# Designing a minibinder for adenylyl-sulfate kinase

The target is adenylyl-sulfate kinase from Brachybacterium.

Target sequence: MTPPPARTPLVVIAGPLAAGKSAVSRRLADSLRAEGHQLALVELDQIADMARPTLPDWADAHRIFAAVTAQWLEAGLDLVIAESVSDRAEHDRMLRSVPAGTPALTVDLTCEVETALGRAQADSTRGLSRDEGFLRRAHARWAEELPQIPADLLLDSGTTSIDESAQQIRTLVEGRLGR

Starting binder: GESPVDKASRLAREALERLRNNASGVPVPPEIIKTAEDALPFLEKGPEASPPMTPLQAQAALKRVGEAGPDNPDAQAFVDAATDILINKYGSRR

Backbone model:
């Protein structure tokens, strides 16, 4: 007796600027692929980068990001990872955009602002987030939003390594994949 | 209710009005008031605003306002509110 095919699950990575979301999500994707899983990693920054040199309003990037994520959820993959959302409105838009019945998990990845600032200032590829005032304000706003974004897992990237963070997310996902 | 961007815009305009009127009594150079006045139309309206700016140029303007008025509560309130507009409309992932 064969159970019906499971609907492709979604993992949403949430967190503030420079919290390590990209590194963790890429490590998660790499480890799952090494075990033979087919997945898509959808990165908001890659979506926004398509509109170089200037995106007139990041609202377009967020909308397209949600649409691309929804399309990959229909492709018969084992998993889709969406990195990232940064507030409740983006989280809600993502969840409204995906196919009905999609099993969704949210991972909140955060860190102390001082850790994020060190990372941002050491990264010459960053723009607005390299500025101390900008980054501190963004983290203060994240702290206000965090209680309102549902979390299936909360990680602190300043105290949990990239490998350990990816492993904890993998364990959570495997419990929901039914494998 | 009032969206986060609309709230930030309202707070920025209110702070700028107080800054123009020297409501705090803490002086800032007149060119700093103009720097704030030039940045706000871009932050609210985007690239069609006058004078034209990029998000990085607007951020640099906000930094100048904040550094010139460290003890001026209206300058600081303006920077906070205007930075919220940057985050919500132009938020860089890099």
């Amino acid at each position: 007796m064969t159970p019906p095919p499971a609907r492709t699950p979604l993992v949403v990575i949430a967190g503030p600027l420079a919290a390590g979301k990209s590194a963790v999500s890429r490590r998660l994707a790499d480890s799952l692929r090494a075990e033979g899983h087919q997945l898509a990693l959808v990165e908001l920054d890659q979506i926004a980068d398509m509109a170089r040199p200037t995106l007139p309003d990041w609202a377009d990037a967020h909308r397209i990001f949600a649409a691309v994520t929804a399309q990959w959820l229909e492709a018969g993959l084992d998993l889709v990872i969406a990195e990232s959302v940064s507030d409740r409105a983006e989280h809600d838009r993502m969840l409204r955009s995906v196919p009905a019945g999609t099993p969704a998990l949210t991972v909140d990845l955060t860190c102390e602002v001082e850790t994020a600032l060190g990372r941002a200032q050491a990264d010459s590829t960053r723009g607005l987030s390299r500025d101390e005032g900008f980054l501190r304000r963004a983290h203060a706003r994240w702290a206000e939003e965090l209680p309102q974004i549902p979390a299936d897992l909360l990680l602190d990237s300043g105290t949990t390594s990239i490998d350990e963070s990816a492993q904890q997310i993998r364990t959570l996902v495997e419990g929901r994949l039914g494998r | 209710g009032e969206s986060p961007v609309d709230k930030a815009s309202r707070l920025a305009r209110e702070a700028l009005e107080r800054l123009r009127n020297n409501a705090s009594g803490v002086p800032v150079p007149p060119e700093i008031i103009k720097t704030a006045e030039d940045a706000l139309p871009f932050l609210e309206k985007g690239p069609e605003a006058s004078p034209p700016m990029t998000p990085l140029q607007a951020q640099a303007a906000l930094k100048r306002v904040g550094e010139a008025g460290p003890d001026n509560p209206d300058a600081q309130a303006f920077v906070d509110a205007a930075t919220d507009i940057l985050i919500n409309k132009y938020g860089s992932r890099r």

All structures here are models, and every effect on binding is a computed estimate that no experiment has tested.

## Helices 3 and 4 and the tail

What happens with glutamate in place of Asp80 and tyrosine in place of Ser92 in the binder? Asp80, on helix 4, grazes the target's Arg137, while Ser92, in the C-terminal tail, rests on its Leu128.

Predicted affinity falls, so the starting design remains the running best, the parent and reference for the next variant. The model cannot place this variant reliably, leaving the cause open.

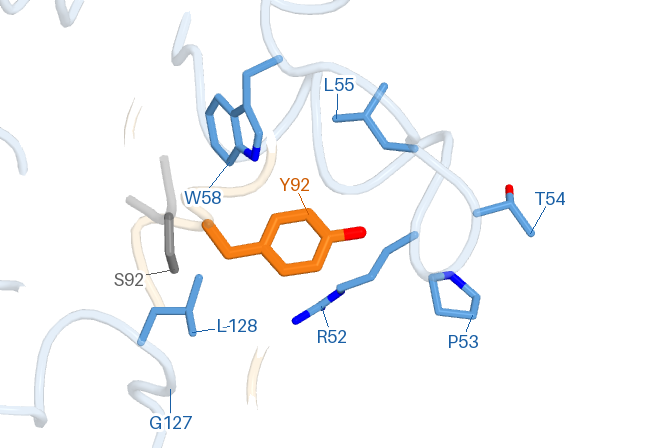
Tyrosine in place of Ser92 near the target's Trp58 and Leu128, with the old side chain gray, the new one orange and target residues blue. Here and below, any dashes link polar atoms that lie close in one sampled model; the discussion ignores those that don't recur across predictions.

How does the binder fare with isoleucine in place of Leu86 and histidine in place of Arg93? Leu86 touches the target's Phe134. Arg93 lies against its Leu44, Asp45 and Trp58, hydrogen-bonds to His62 and forms a salt bridge with Glu90.

The pair lowers predicted affinity. Ile86 still meets Phe134, and His93 hydrogen-bonds to Asp45, but the links to His62 and Glu90 disappear. Histidine probably lacks the necessary reach and charge.

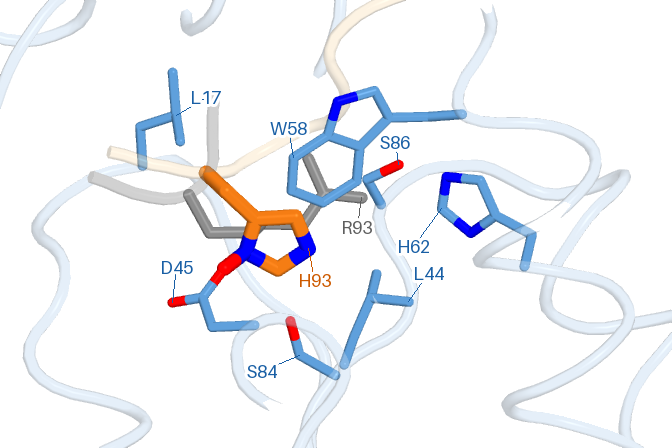
Histidine in place of Arg93, with the target's Asp45, Trp58 and His62.

What about tyrosine in place of Leu56 and leucine in place of Arg93? Leu56, on helix 3, covers the target's Gly127 and Leu128, and Arg93 makes the contacts just described.

Predicted affinity falls. Tyr56 keeps both neighbors, whereas Leu93 only skims Gly127. Losing arginine's polar network is the likelier cause.

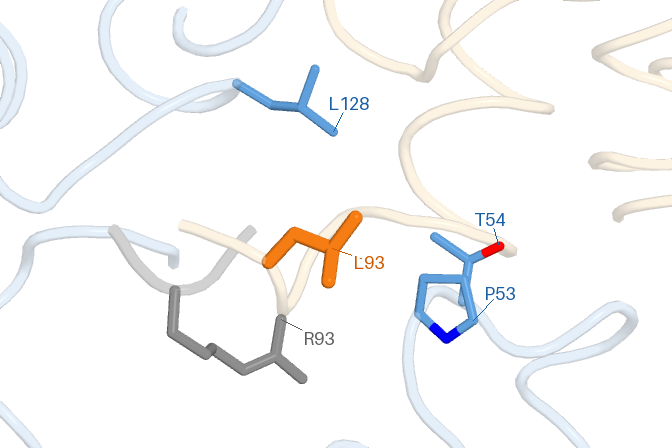
Leucine in place of Arg93 near the target's Thr54 and Leu128, with the old binder laid onto the new pose.

What follows from aspartate in place of Gln59 and phenylalanine in place of Tyr90? Gln59 hydrogen-bonds to the backbone of the target's Leu128 and contacts Asp131. Tyr90 brushes the target's Pro56, Trp58 and Leu128.

There is a fall in predicted affinity, and the pose becomes uncertain. Aspartate cannot donate glutamine's hydrogen bond and may repel Asp131.

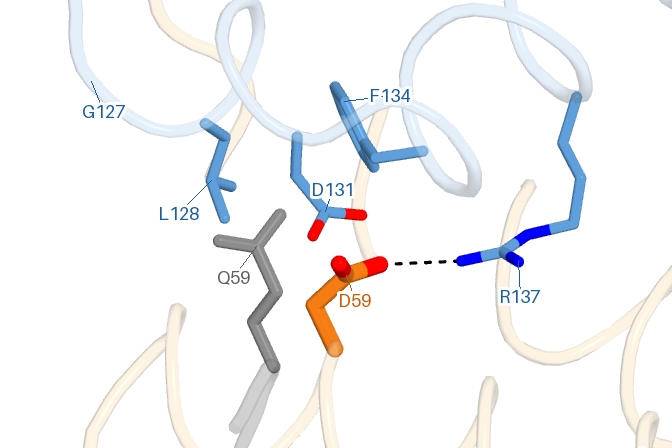
Aspartate in place of Gln59, with the target's Leu128 and Asp131.

How does alanine in place of both Ile87 and Ser92 perform? Ile87 nestles among the target's Phe134, Arg137 and Ala138, and Ser92 touches its Leu128.

Predicted affinity falls sharply, with no dependable pose. Trimming Ile87 plausibly removes central hydrophobic packing, though the lost serine hydroxyl may matter too.

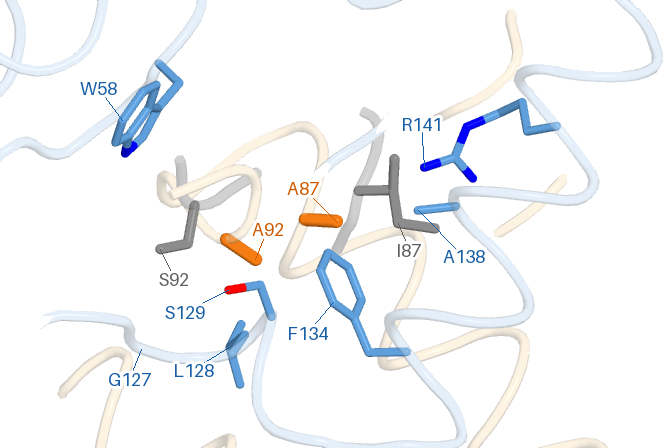
Alanine in place of Ile87 and Ser92, with the target's Leu128, Phe134 and Ala138.

What is the effect of alanine in place of Leu86 and methionine in place of Lys89? Leu86 leans on the target's Phe134, and Lys89 makes a backbone-to-backbone hydrogen bond with its Trp58.

The fall in predicted affinity is large, and the binder's placement is unresolved. Alanine may be too short to cover Phe134. Methionine could in principle keep the backbone bond, but it removes a positive charge.

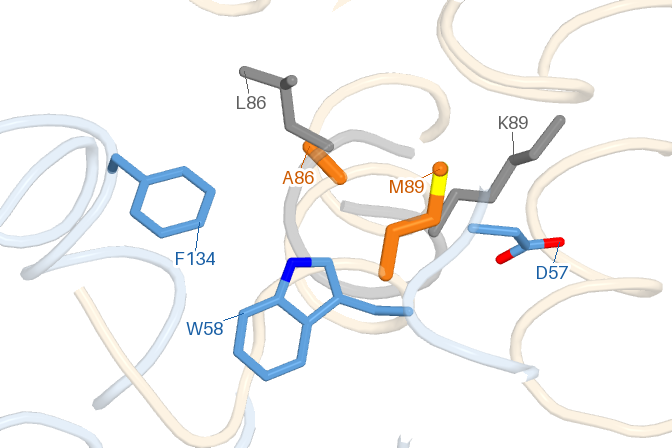
Methionine in place of Lys89 and alanine in place of Leu86, with the target's Asp57, Trp58 and Phe134.

Suppose the binder takes isoleucine in place of Leu86 and tyrosine in place of Arg93? These positions meet the target's Phe134 and its Asp45–His62–Glu90 cluster, respectively.

Predicted affinity falls steeply, and no trustworthy pose emerges. This variant differs from the earlier Ile86–His93 one only at position 93, so the extra loss points to tyrosine, perhaps because its larger ring fits poorly.

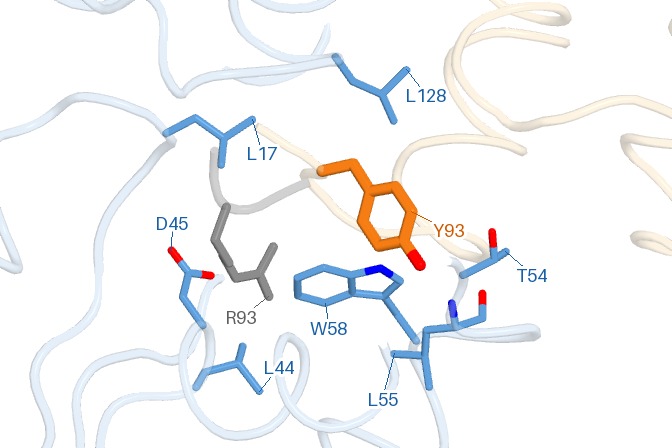
Tyrosine in place of Arg93 near the target's Leu44, Asp45 and Trp58, with the variant laid onto the earlier design's pose.

What comes of glutamine in place of Leu56 and glutamate in place of Asp84? Leu56 sits on the target's Gly127 and Leu128, while Asp84 forms salt bridges with its Arg137 and Arg141.

Predicted affinity falls, and the docking is doubtful. Glutamine may suit the nonpolar contact poorly, or the longer acid may misalign the bridges.

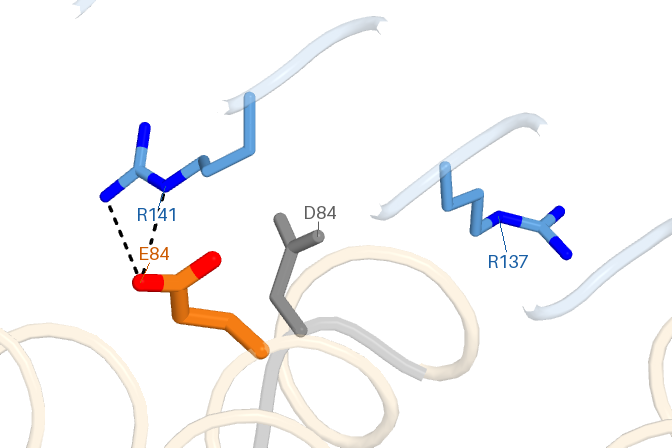
Glutamate in place of Asp84, with the target's Arg137 and Arg141.

## Helix 1, helix 4 and the loops

What changes with serine in place of Ala8 and glutamate in place of Asn88? Ala8, on helix 1, has no lasting target contact. Asn88 hydrogen-bonds to the target's Arg141.

Predicted affinity rises, and this variant becomes the running best. Ser8 stays clear of the target, while Glu88 lies along Arg141 and forms a salt bridge with it. Replacing a neutral partner with a charged one probably explains the gain.

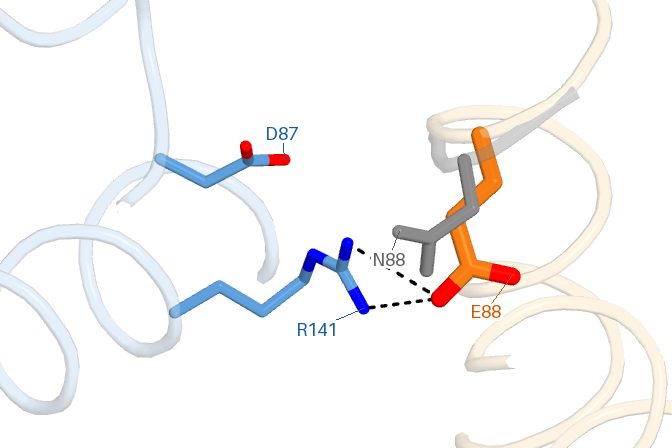
Glutamate in place of Asn88, with the target's Asp87 and Arg141.

Where do aspartate in place of Ser50 and alanine in place of Gly91 lead? Ser50, in a loop, makes no steady target contact, and Gly91 only grazes the target's Trp58, Leu128 and Phe134.

Predicted affinity rises, and both mutations join the running best. Asp50 gains no partner, but Ala91 settles against Phe134. The binder's Lys63 now bridges to the target's Asp131, Ser92 hydrogen-bonds to its Asp45, and the Arg93 backbone bonds to its Lys21. The added methyl may fill a small gap and steady the tail.

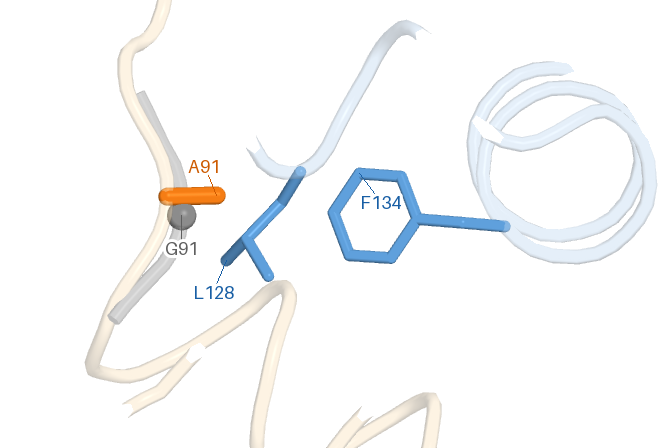
Alanine in place of Gly91, with the target's Leu128 and Phe134.

How about isoleucine in place of Leu86 and phenylalanine in place of Ser92? Leu86 contacts the target's Phe134, and Ser92 now hydrogen-bonds to its Asp45.

A large fall in predicted affinity follows. Ile86 scarcely reaches Phe134, and Phe92 trades the hydrogen bond for contact with the target's Trp58. The binder's Arg93 loses its backbone bonds to Lys21 and Asp45, suggesting a displaced tail.

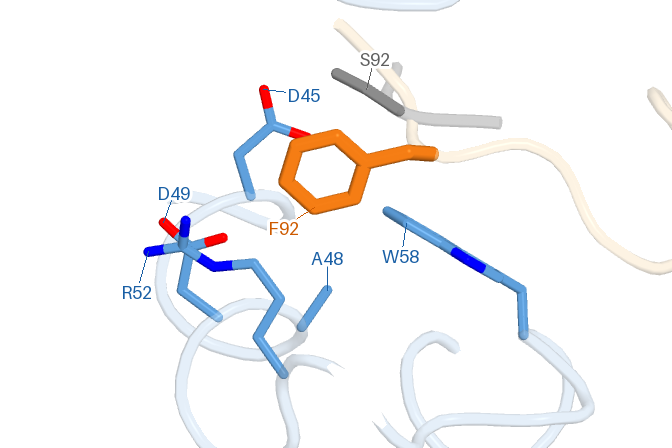
Phenylalanine in place of Ser92, with the target's Asp45 and Trp58.

What results from arginine in place of Lys89 and tyrosine in place of Arg93? Lys89 touches the target's Asp57 and shares a backbone bond with Trp58. Arg93 engages the target's Lys21, Leu44, Asp45, His62, Ser84 and Glu90.

Predicted affinity falls. Arg89 makes only glancing contacts, Tyr93 lies against the target's Leu55, and the binder's Ala91 leaves Phe134. The tail apparently shifts without its original arginine.

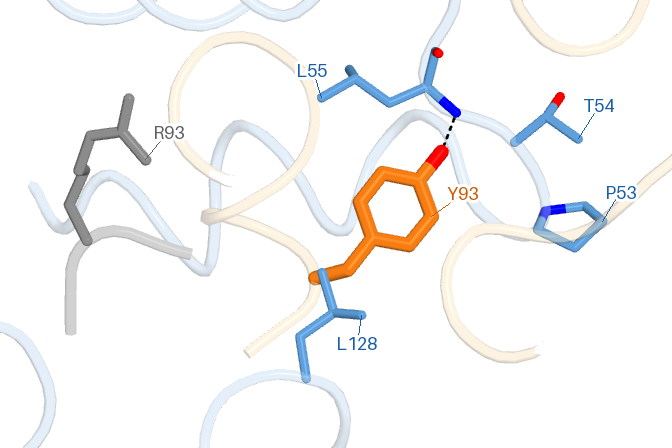
Tyrosine in place of Arg93 near the target's Leu55 and Leu128, with the old binder laid onto the new pose.

What do lysine in place of Pro4 and leucine in place of Asp80 do? Pro4, on helix 1, has no consistent target contact, and Asp80 now rests against the target's Arg137.

Predicted affinity rises, giving a new running best. Lys4 forms salt bridges with the target's Asp87 and Glu145, while Leu80 keeps the Arg137 contact. The new charge pairing is the likelier benefit, although neither mutation is tested alone.

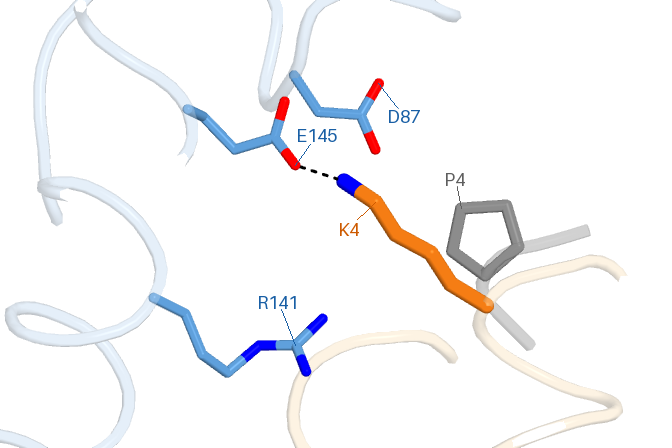
Lysine in place of Pro4, with the target's Asp87, Arg141 and Glu145.

## Around the target's Trp58, Asp131 and Phe134

How does the binder respond to valine in place of Leu80 and lysine in place of Ala91? Leu80 touches the target's Arg137. Ala91 sits against its Phe134 and bonds through the backbone to Trp58.

Predicted affinity falls markedly. Val80 retains its contact, but Lys91 loses both of alanine's, and the binder's Ser92 releases Asp45. A long, charged side chain probably does not fit this snug site.

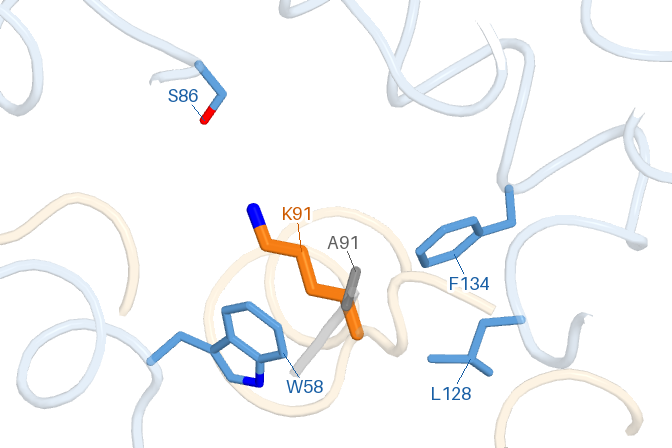
Lysine in place of Ala91, with the target's Trp58, Ser86 and Phe134.

What if the binder carries methionine in place of Lys63 and serine in place of Glu88? These residues form salt bridges with the target's Asp131 and Arg141, respectively.

Predicted affinity falls. Met63 hardly touches Asp131, and Ser88 offers Arg141 only a hydrogen bond. A new bridge from the binder's Lys89 to the target's Asp57 seemingly cannot make up for the lost pairs.

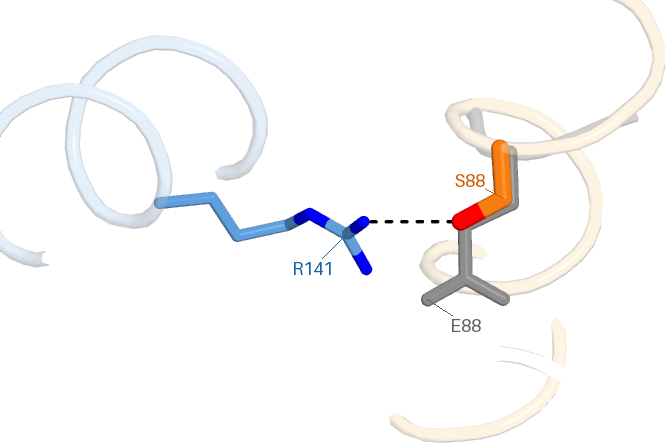
Serine in place of Glu88, with the target's Arg141.

What is the outcome with histidine in place of Lys63 and asparagine in place of Lys89? Lys63 pairs with the target's Asp131, while Lys89 now only brushes its Pro56, Asp57 and Trp58.

The variant's predicted affinity falls. His63 hydrogen-bonds to Asp131 and Asn89 contacts Asp57, but these largely neutral residues probably attract the two acids less than lysines do.

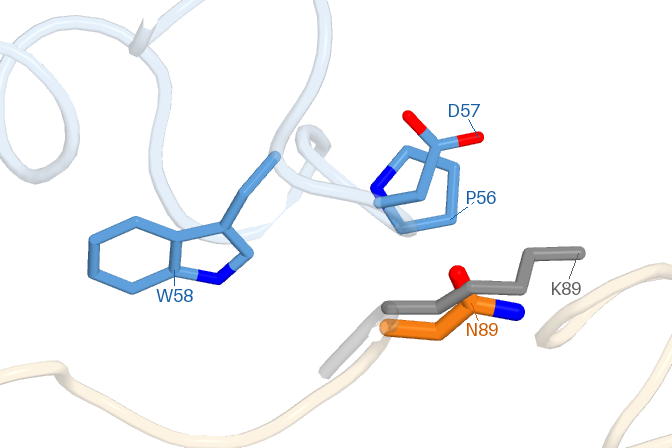
Asparagine in place of Lys89, with the target's Pro56, Asp57 and Trp58.

What happens with aspartate in place of Leu80 and tyrosine in place of Ala91? Leu80 lies on the target's Arg137, and Ala91 engages its Trp58 and Phe134.

Predicted affinity falls a long way. Asp80 keeps the Arg137 contact, and Tyr91 touches the target's Leu17, Trp58, Ser129 and Phe134. However, the binder's Leu56, Lys63 and Ser92 lose their respective links to Gly127, Asp131 and Asp45. Since aspartate served in earlier running bests, the bulky ring is the likelier cause.

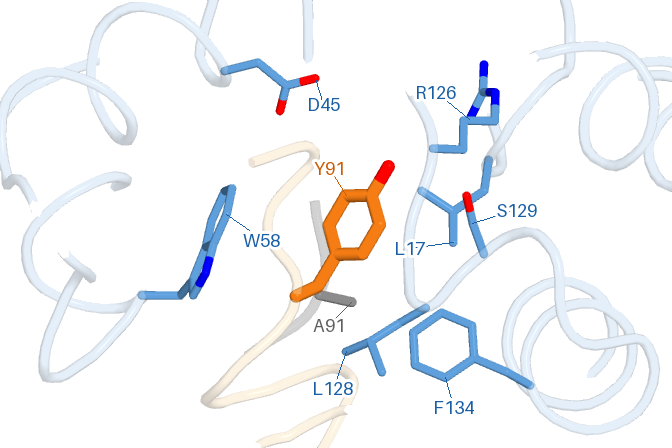
Tyrosine in place of Ala91, with the target's Leu17, Trp58, Ser129 and Phe134.

## The whole interface

The best design overall carries Lys4, Ser8, Asp50, Leu80, Glu88 and Ala91. Its predicted affinity is far above the starting design's, and its interface is modeled with confidence.

Final binder: GESKVDKSSRLAREALERLRNNASGVPVPPEIIKTAEDALPFLEKGPEADPPMTPLQAQAALKRVGEAGPDNPDAQAFVLAATDILIEKYASRR

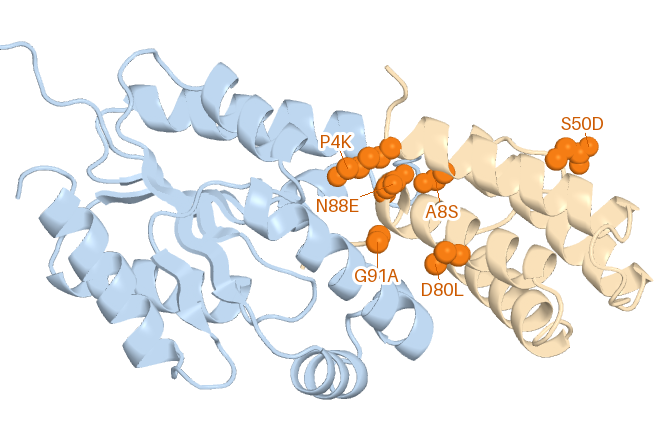
The final complex, with the target pale blue, the binder pale orange and side chains that differ from the start as orange spheres.

Because the mutations come in pairs, individual preferences are inferences. The predictions favor a hydrophobic core, with the binder's Leu86, Ile87 and Ala91 joining Thr83 around the target's Phe134, and its Pro55, Leu56 and Gln59 covering Leu128. Around that core they favor complementary charges: the binder's Asp84 faces the target's Arg137 and Arg141, Glu88 faces Arg141, Lys63 faces Asp131, and Lys4 faces Asp87 and Glu145. In the binder's tail, they favor a small hydroxyl at position 92 for the target's Asp45 and a long, polar arginine at 93.

The predictions argue against shortening or reshaping the core side chains, neutralizing the salt bridges, replacing Lys89 or Arg93, or adding bulk at binder positions 91 and 92, where new contacts can cost established ones.